# Substitutions in a minibinder against a Rieske 2Fe-2S domain-containing protein

The target was a Rieske 2Fe-2S domain-containing protein from Cyanophyceae.

Target sequence: MALAEDGKQIEANALLATAKPGIPILVKGLPDRSVDYLIIQDGPQIAEYAISPICTHLGCTVEWDLEKNHFICPCHGSQYDSQGRVVRGPAKRSLPLITVVVKQNPIRLVDRKPAVDPR

Starting binder sequence: SNFAKKKGRVKVPEKDLEEAYKLIPKLLKEEGISDAEEIIKKFKKQPIQFYNYAKNLYEDVDDPKKKKKLLPLIEEYRP

Folding the sequences together gives this model.
């Protein structure tokens, strides 16, 4: 199940009441204790994918930049757009996607690529 | 040596790990990265980050022989 950074379960309606579309949210919920970026789309609605923060260059953690609306890797400056598509090297591939199952409650992360890449 | 917290998983043979560690610098050098050894030292101190890197690299490598050589790293660093 998806958890906030403080370990509380993420209830979909409560999240949508306060989330800003276009601002990714770090969440937990995979067995390996990793974090991923949950995506809030217009509507608002929770996207059925999350974005791995692991830079496809050398595995540093990317950070969301509000001014550029990009994920930016602090290690070597790779950049990815708001859907995790690579837009500036040295990285050559888009950020991996994680499946999000959005049901009434709780939201769940599944360590599997979406069946269809929505990008 | 493996950490004591290998939770009932098969111990990864040291020979297989050595082959995987030799492969990573070659792949990094092919991408123009000259400080491969320093990067590997940092990865050993950040096992979750290294695990995630190894998984991503496994997905990217097309050569089945190279993919097989990466599996020991994925298992060694699995959380």
């Amino acid at each position: 199940m998806a958890l906030a950074e403080d370990g509380k379960q993420i209830e979909a309606n409560a999240l949508l009441a306060t989330a800003k579309p276009g601002i990714p949210i770090l969440v937990k919920g995979l067995p390996d204790r990793s974090v991923d970026y949950l995506i809030i789309q217009d509507g608002p609605q929770i996207a059925e994918y999350a974005i791995s923060p692991i830079c496809t260059h050398l595995g540093c953690t990317v950070e969301w930049d509000l001014e550029k609306n990009h994920f930016i890797c602090p290690c070597h400056g790779s950049q990815y757009d708001s859907q995790g598509r690579v837009v500036r090297g040295p990285a050559k591939r888009s950020l991996p996607l994680i499946t999000v199952v959005v049901k009434q409650n709780p939201i769940r992360l599944v360590d599997r690529k979406p069946a269809v890449d929505p990008r | 040596s493996n950490f004591a917290k290998k939770k009932g998983r098969v111990k990864v043979p040291e020979k297989d790990l050595e082959e995987a560690y030799k492969l990573i610098p070659k792949l990094l050098k092919e991408e123009g990265i000259s400080d491969a050894e320093e990067i590997i030292k940092k990865f050993k101190k950040q096992p979750i980050q290294f695990y995630n890197y190894a998984k991503n690299l496994y997905e990217d490598v097309d050569d089945p022989k190279k993919k097989k050589k990466l599996l020991p790293l994925i298992e060694e660093y699995r959380p």

All structures and binding outcomes described here were predicted by computation, and none was measured.

Step 1. The substitution I39V shortened a side chain in helix 2 of the starting binder, which had no reliable placement on the target and so no assignable contacts. The sequence containing I39V was predicted to bind more tightly and became the running best. Val39 packed against target Leu58, suggesting that the smaller branched side chain fitted this hydrophobic loop residue better.

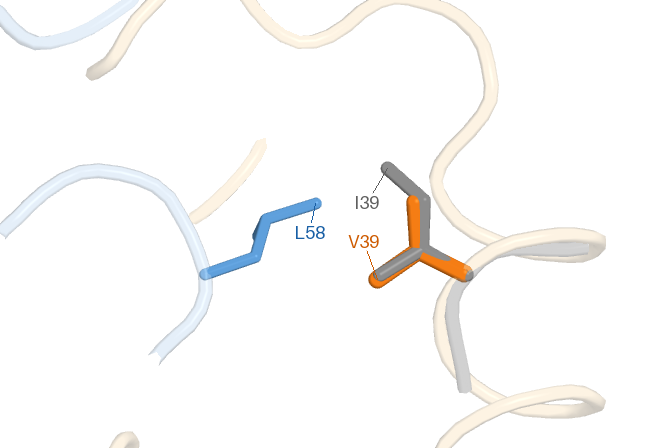
I39V beside target Leu58, with the old binder laid onto the new pose; in close-ups the old side chain is gray, the new one orange and target residues blue. Here and below, any dashes link polar atoms that lie close in one sampled model; some don't hold up in repeat predictions, and the text doesn't count them.

Step 2. N56D changed binder Asn56 in helix 3, which rested against target Ile54. When assessed, the variant underperformed the running best in predicted binding and was dropped. It could not be placed reliably, perhaps because a charged carboxylate is harder to bury beside isoleucine than a neutral amide.

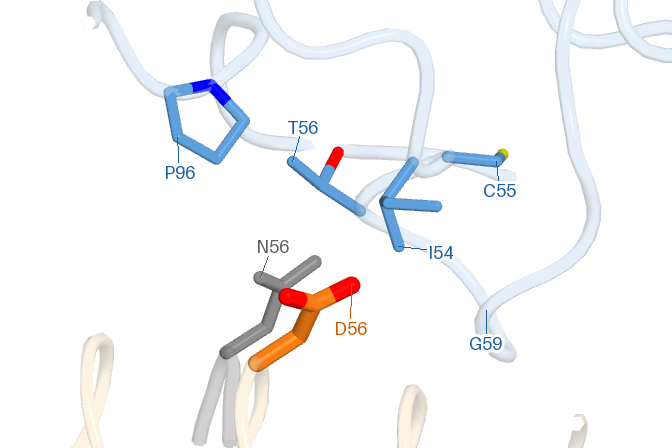
N56D laid onto the earlier design's pose, near target Ile54, Thr56 and Pro96.

Step 3. V39L/Q49T/E59F/D60N altered helices 2 and 3. Binder Val39 touched target Leu58, while Gln49 lay against target Leu58 and Gly59 and hydrogen-bonded to the Leu58 backbone. Binder Glu59 grazed target Lys113, and Asp60 formed a salt bridge with target Arg93. According to the model, the set likely diminished binding greatly, and it was discarded. No dependable pose remained; lost polar bonds may have contributed, but no single substitution could be blamed.

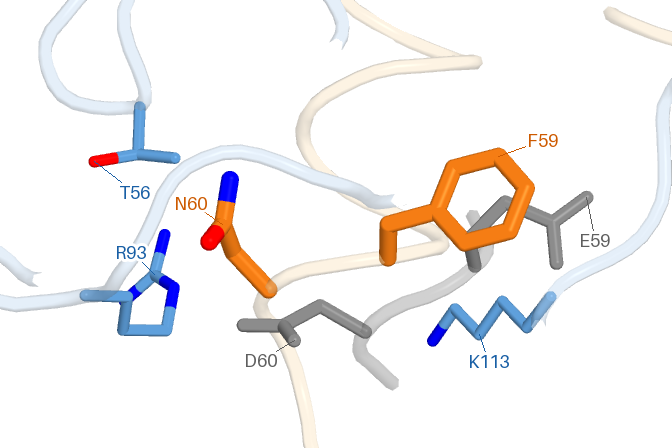
D60N and E59F laid onto the earlier design's pose, with target Thr56, Arg93 and Lys113.

Step 4. D60Q alone replaced binder Asp60, which both packed against target Arg93 and paired with its charge. With this substitution, the binder was predicted to hold the target more loosely, so Asp60 stayed. The placement became uncertain, plausibly because neutral glutamine cannot sustain a salt bridge.

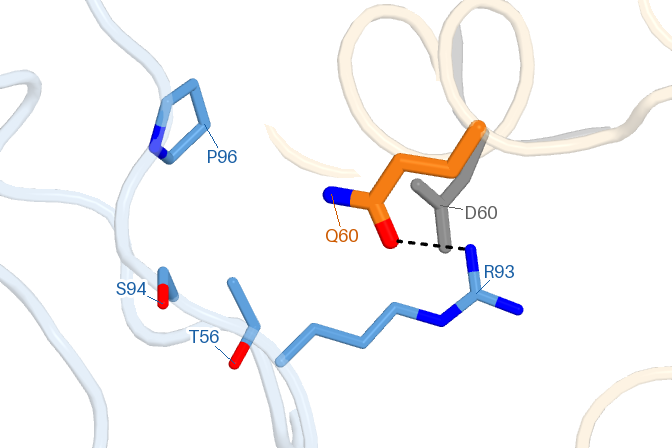
D60Q with target Thr56, Arg93, Ser94 and Pro96.

Step 5. In P25K/V39I/N52H/L71K, binder Pro25 in helix 1 and Leu71 in helix 4 had no lasting target contact, whereas Val39 touched target Leu58 and Asn52 in helix 3 touched target Ile54 and Gly59. The complex was expected to form less readily after these changes, and they were set aside. No clear pose emerged. Reversing step 1 or crowding position 52 with a ring could have been responsible.

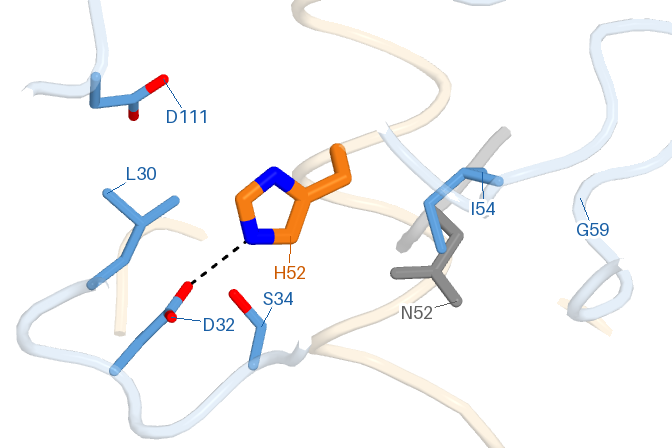
N52H among target residues including Asp32, Ser34, Ile54 and Gly59.

Step 6. I24L changed binder Ile24, a helix 1 residue without a persistent target contact. It amounted to a large upgrade in predicted binding and was carried forward. Leu24 did not engage the target either, but binder Ile33 gained packing against target Leu58, while binder Asn52 left target Gly59. The effect was presumably indirect, with the different branching adjusting how the helices sat together.

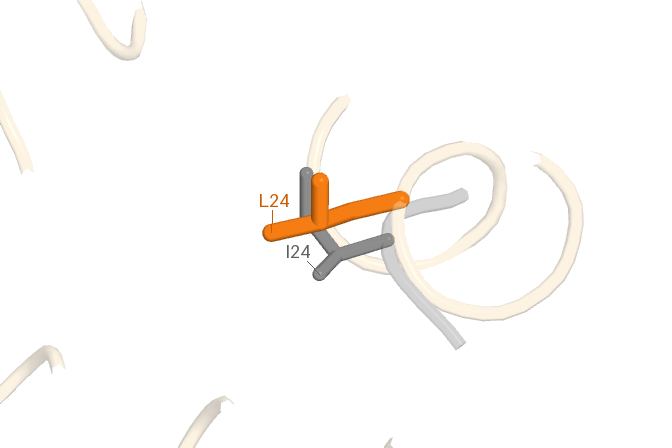
I24L, with no target residue near enough to draw.

Step 7. E31D shortened binder Glu31 in helix 1, which made a salt bridge with target Arg93 and a backbone hydrogen bond to target Lys92. The sequence containing E31D bound far more loosely in the prediction and was not kept. Asp31 retained the salt bridge but lost the hydrogen bond, which may have mattered in this version of the interface.

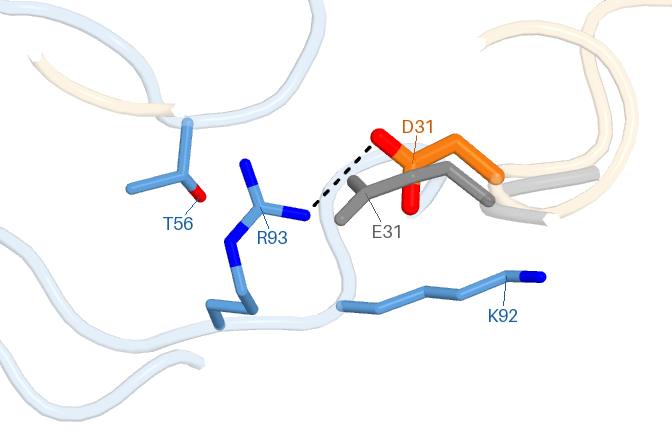
E31D with target Thr56, Lys92 and Arg93.

Step 8. L28V/E31I changed two helix 1 residues: Leu28, which brushed target Leu58, and Glu31, the partner of target Lys92 and Arg93. In modelled binding, the variant fell far short of the running best and was rejected. It had no trustworthy pose. Isoleucine cannot pair with arginine's charge, a likely cost, although the effect of L28V was not separated.

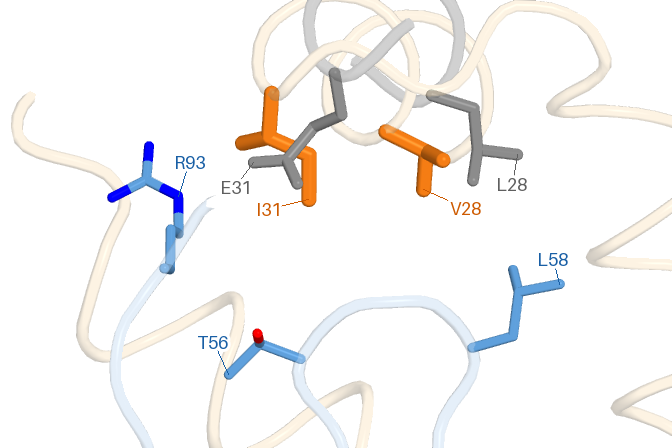
L28V/E31I with target Thr56, Leu58 and Arg93.

Step 9. N56Q/E59L altered helix 3, where binder Asn56 packed against target Ile54 and hydrogen-bonded to its backbone, and binder Glu59 only grazed target Lys113. The model indicated that the pair likely enhanced binding, and both were retained. Gln56 lay against target Ile54 and Thr56 and hydrogen-bonded to target Arg93, while Leu59 covered target Pro96 and Ile98. Among other changes, binder Lys55 gained a hydrogen bond to target Ser34, and binder Val39 lost its packing against target Leu58. A longer amide and a nonpolar side chain on a nonpolar patch may both have helped.

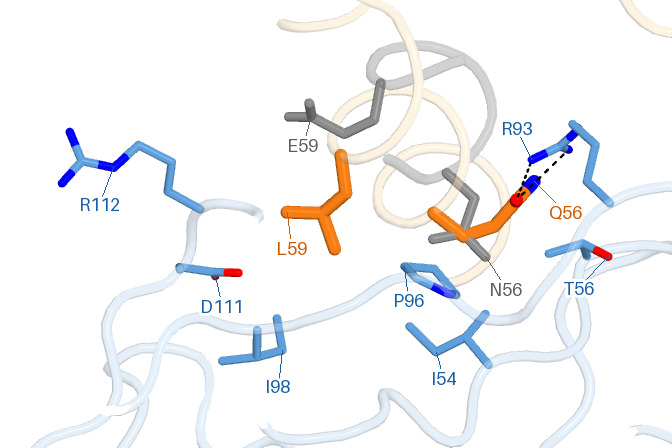
N56Q/E59L with target residues including Ile54, Thr56, Arg93, Pro96 and Ile98.

Step 10. F3M/E31D/A54L/P79H again shortened binder Glu31, still bonded to target Lys92 and Arg93. Binder Phe3, in a loop, and Ala54, in helix 3, had no stable target contacts, and the terminal Pro79 brushed target Asp32. With this set, the binder was computed to bind more tightly and became the running best. Of the new residues only Asp31 held the target, through Arg93. Binder Tyr53 gained packing against target Gly59 as binder Asn52 lost it, and binder Lys55 settled against target Asp32. E31D had been costly alone, so the accompanying substitutions or those of step 9 apparently compensated; the contacts did not reveal which.

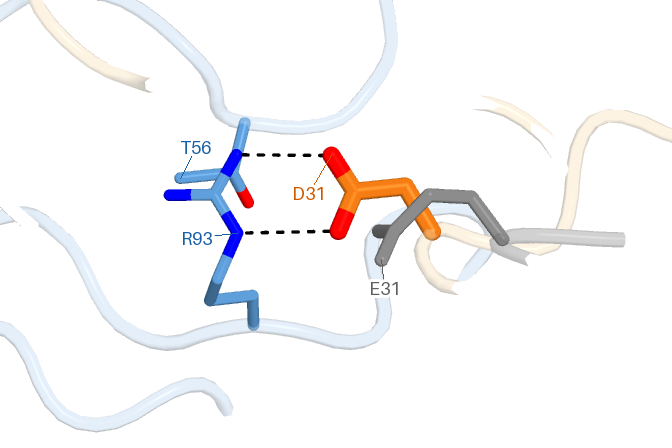
E31D with target Thr56 and Arg93.

Step 11. F43Y/L59W enlarged binder Phe43 in helix 2, which touched target Leu58, and binder Leu59, which covered target Pro96 and Ile98. The resulting complex was predicted to form less readily, and the pair was dropped. Tyr43 added a hydrogen bond to the target Leu58 backbone, while Trp59 kept the patch and also reached target Leu97, Asp111, Arg112 and Lys113. However, losses elsewhere included the salt bridge from binder Lys55 to target Asp111 and the packing of binder Gln56 against target Pro96. The added bulk may have displaced contacts worth more than those it made.

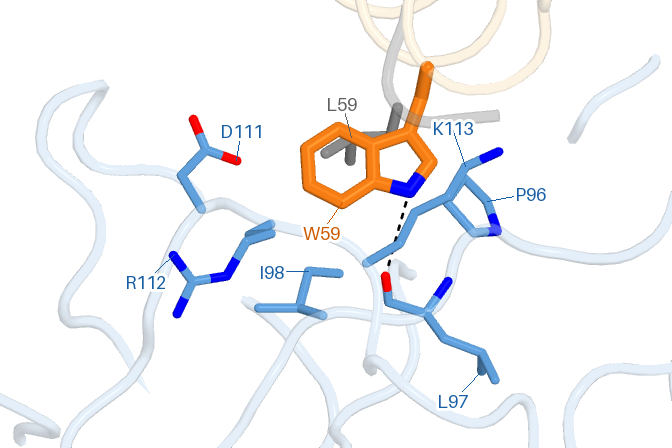
L59W with target Pro96, Leu97, Ile98, Asp111, Arg112 and Lys113.

Step 12. K55F/R78F removed two positive charges. Binder Lys55 in helix 3 formed salt bridges with target Asp32 and Asp111 and hydrogen-bonded to target Ser34; binder Arg78, in a loop, skimmed target Asp32. The pair was a large downgrade to predicted binding and was discarded. Phe55 packed against target Leu30 and Asp111, and Phe78 against target Pro31 and Asp32. Aromatic packing was probably a poor replacement for charge pairing on this acidic surface.

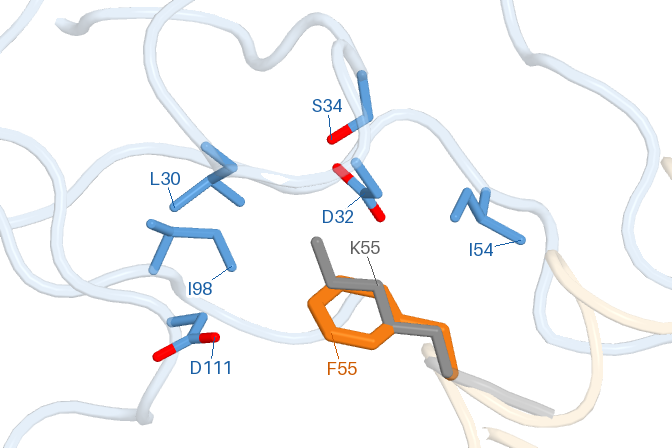
K55F with target residues including Leu30, Asp32, Ser34 and Asp111.

Step 13. L57N replaced binder Leu57 in helix 3, which only just reached target Arg93. The sequence containing it was predicted to bind more loosely, so leucine stayed. Asn57 hydrogen-bonded to Arg93, but the binder shifted. Despite new contacts with target Gly59 and Cys60, binder Asp31 lost target Arg93 and binder Tyr51 lost target Asp32, apparently an unfavorable exchange.

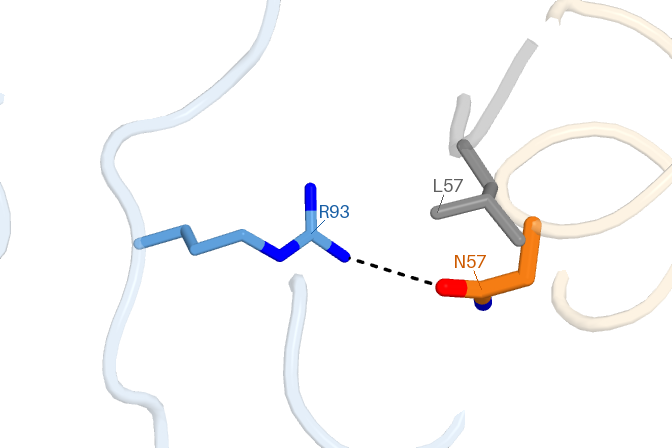
L57N beside target Arg93.

Step 14. V39Y/D60E enlarged binder Val39, now in marginal contact with target Leu58, and binder Asp60, paired with target Arg93. By the model's account, binding likely diminished greatly, and neither substitution was kept. No reliable pose was found. Since the charge was conserved, the bulk of tyrosine or the extra length of glutamate may have been the obstacle.

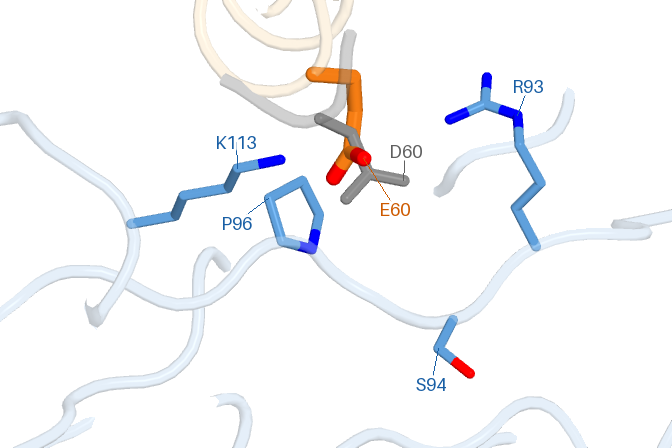
D60E with target Arg93, Ser94, Pro96 and Lys113.

Step 15. Y51N/Y53S removed two rings from helix 3. Binder Tyr51 packed against and hydrogen-bonded to target Asp32, and binder Tyr53 lay over target Leu58 and Gly59. This variant was modelled as binding far more loosely and was rejected. Asn51 found no steady partner, although Ser53 touched target Leu58 and hydrogen-bonded to its backbone. The pose moved, separating binder Asp31 from target Arg93 and binder Phe43 from target Leu58, so one or both rings probably helped orient the binder.

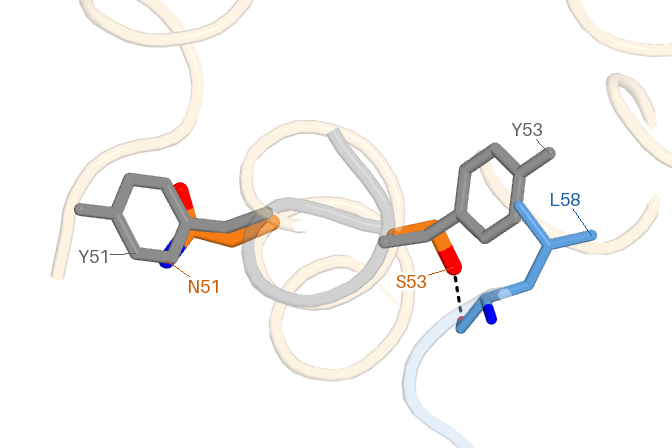
Y51N/Y53S with target Leu58, the old binder laid onto the new pose.

Step 16. D31W replaced binder Asp31, whose contact was the salt bridge with target Arg93. After this substitution, the complex was expected to form far less readily, and Asp31 remained. The variant could not be positioned with confidence. As in step 8, a nonpolar residue seemed ill suited beside the arginine, and tryptophan's size may have added to the cost.

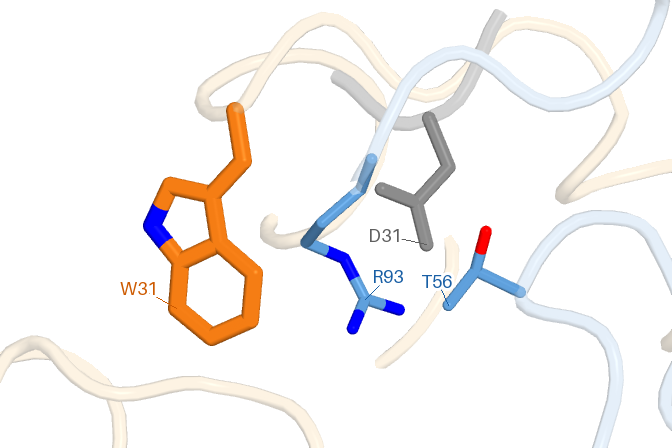
D31W laid onto the earlier design's pose, near target Thr56 and Arg93.

Step 17. N52Q/Q56N/L59E/H79P lengthened binder Asn52, which touched target Ile54, and restored three starting residues. Binder Gln56 had contacted target Ile54, Thr56, Arg93 and Pro96, Leu59 had covered target Pro96 and Ile98, and His79 had no regular partner. The set proved a large downgrade in computed binding and was dropped. Gln52 still touched target Ile54, and Asn56 touched target Pro96 and hydrogen-bonded to target Ser52, but Glu59 and Pro79 merely grazed the target. Undoing step 9 was a plausible cause, though not an isolated one.

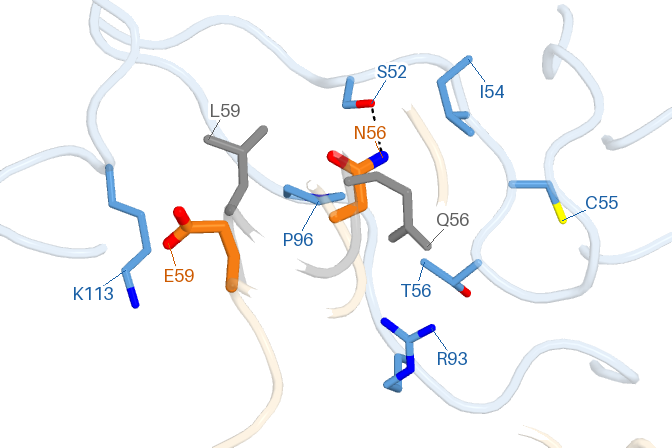
Q56N and L59E with target residues including Ser52, Ile54, Arg93, Pro96 and Lys113.

Step 18. L28K/Q56N changed binder Leu28, by now without a steady target contact, and binder Gln56, which spanned target Ile54, Thr56, Arg93 and Pro96. The variant greatly underperformed the running best in predicted binding and was not adopted. Lys28 found no partner, and Asn56 scarcely reached target Pro96. The binder shifted, and its Gln49 lost the hydrogen bond to the target Leu58 backbone. Glutamine's reach again seemed important, although a charge at position 28 may also have disturbed the binder.

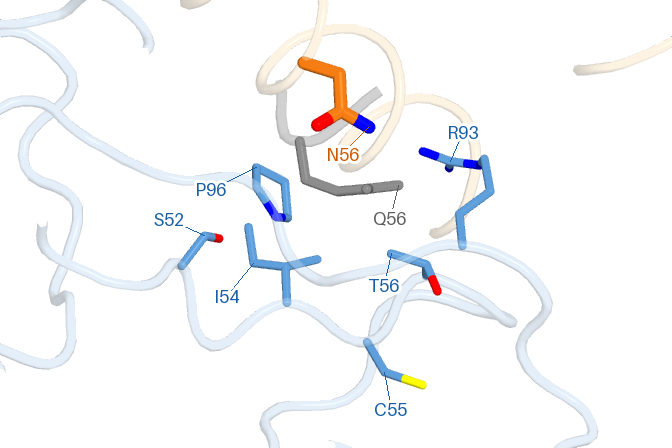
Q56N with target residues including Ile54, Thr56, Arg93 and Pro96.

The best design overall came from step 10 and carried F3M/I24L/E31D/I39V/A54L/N56Q/E59L/P79H. It was predicted to bind far better than the start, with a confidently modelled interface.

Final binder sequence: SNMAKKKGRVKVPEKDLEEAYKLLPKLLKEDGISDAEEVIKKFKKQPIQFYNYLKQLYLDVDDPKKKKKLLPLIEEYRH

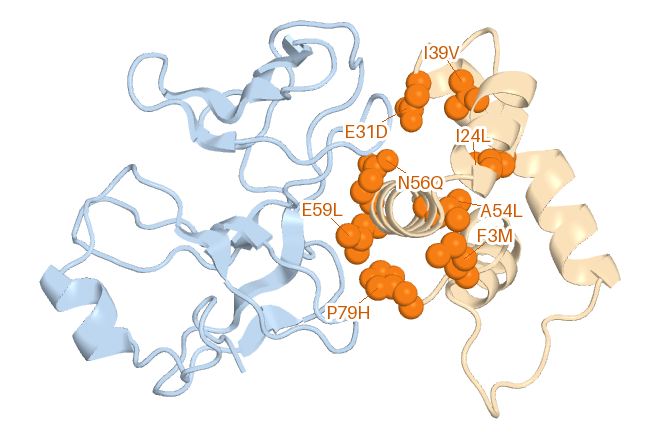
The final complex, with the target pale blue, the binder pale orange and side chains that differ from the start as orange spheres.

The predictions favored an interface carried mainly by binder helix 3. Glutamine at 56 linked target Ile54 and Thr56 with Arg93 and Pro96, and leucine at 59 covered target Pro96 and Ile98. Binder Phe43, Gln49 and Tyr53 gathered around target Leu58 and Gly59, supplying aromatic packing and a hydrogen bond to the backbone, while binder Asn52 rested on target Ile54. Leucine at 24 helped without direct contact, and valine was preferred at 39.

The favored charges complemented the target: aspartates at binder positions 31 and 60 for target Arg93, binder Asp62 for target Lys113, and binder Lys55 for target Asp32 and Asp111, with binder Tyr51 also hydrogen-bonding to Asp32. The predictions disfavored designs that removed the charges at 31, 55 or 60, shortened residue 56, put asparagine at 57, replaced both tyrosines with small residues, or added bulk at 39, 43 or 59, although several of these changes were seen only in combination. New contacts did not ensure tighter predicted binding when established ones were lost.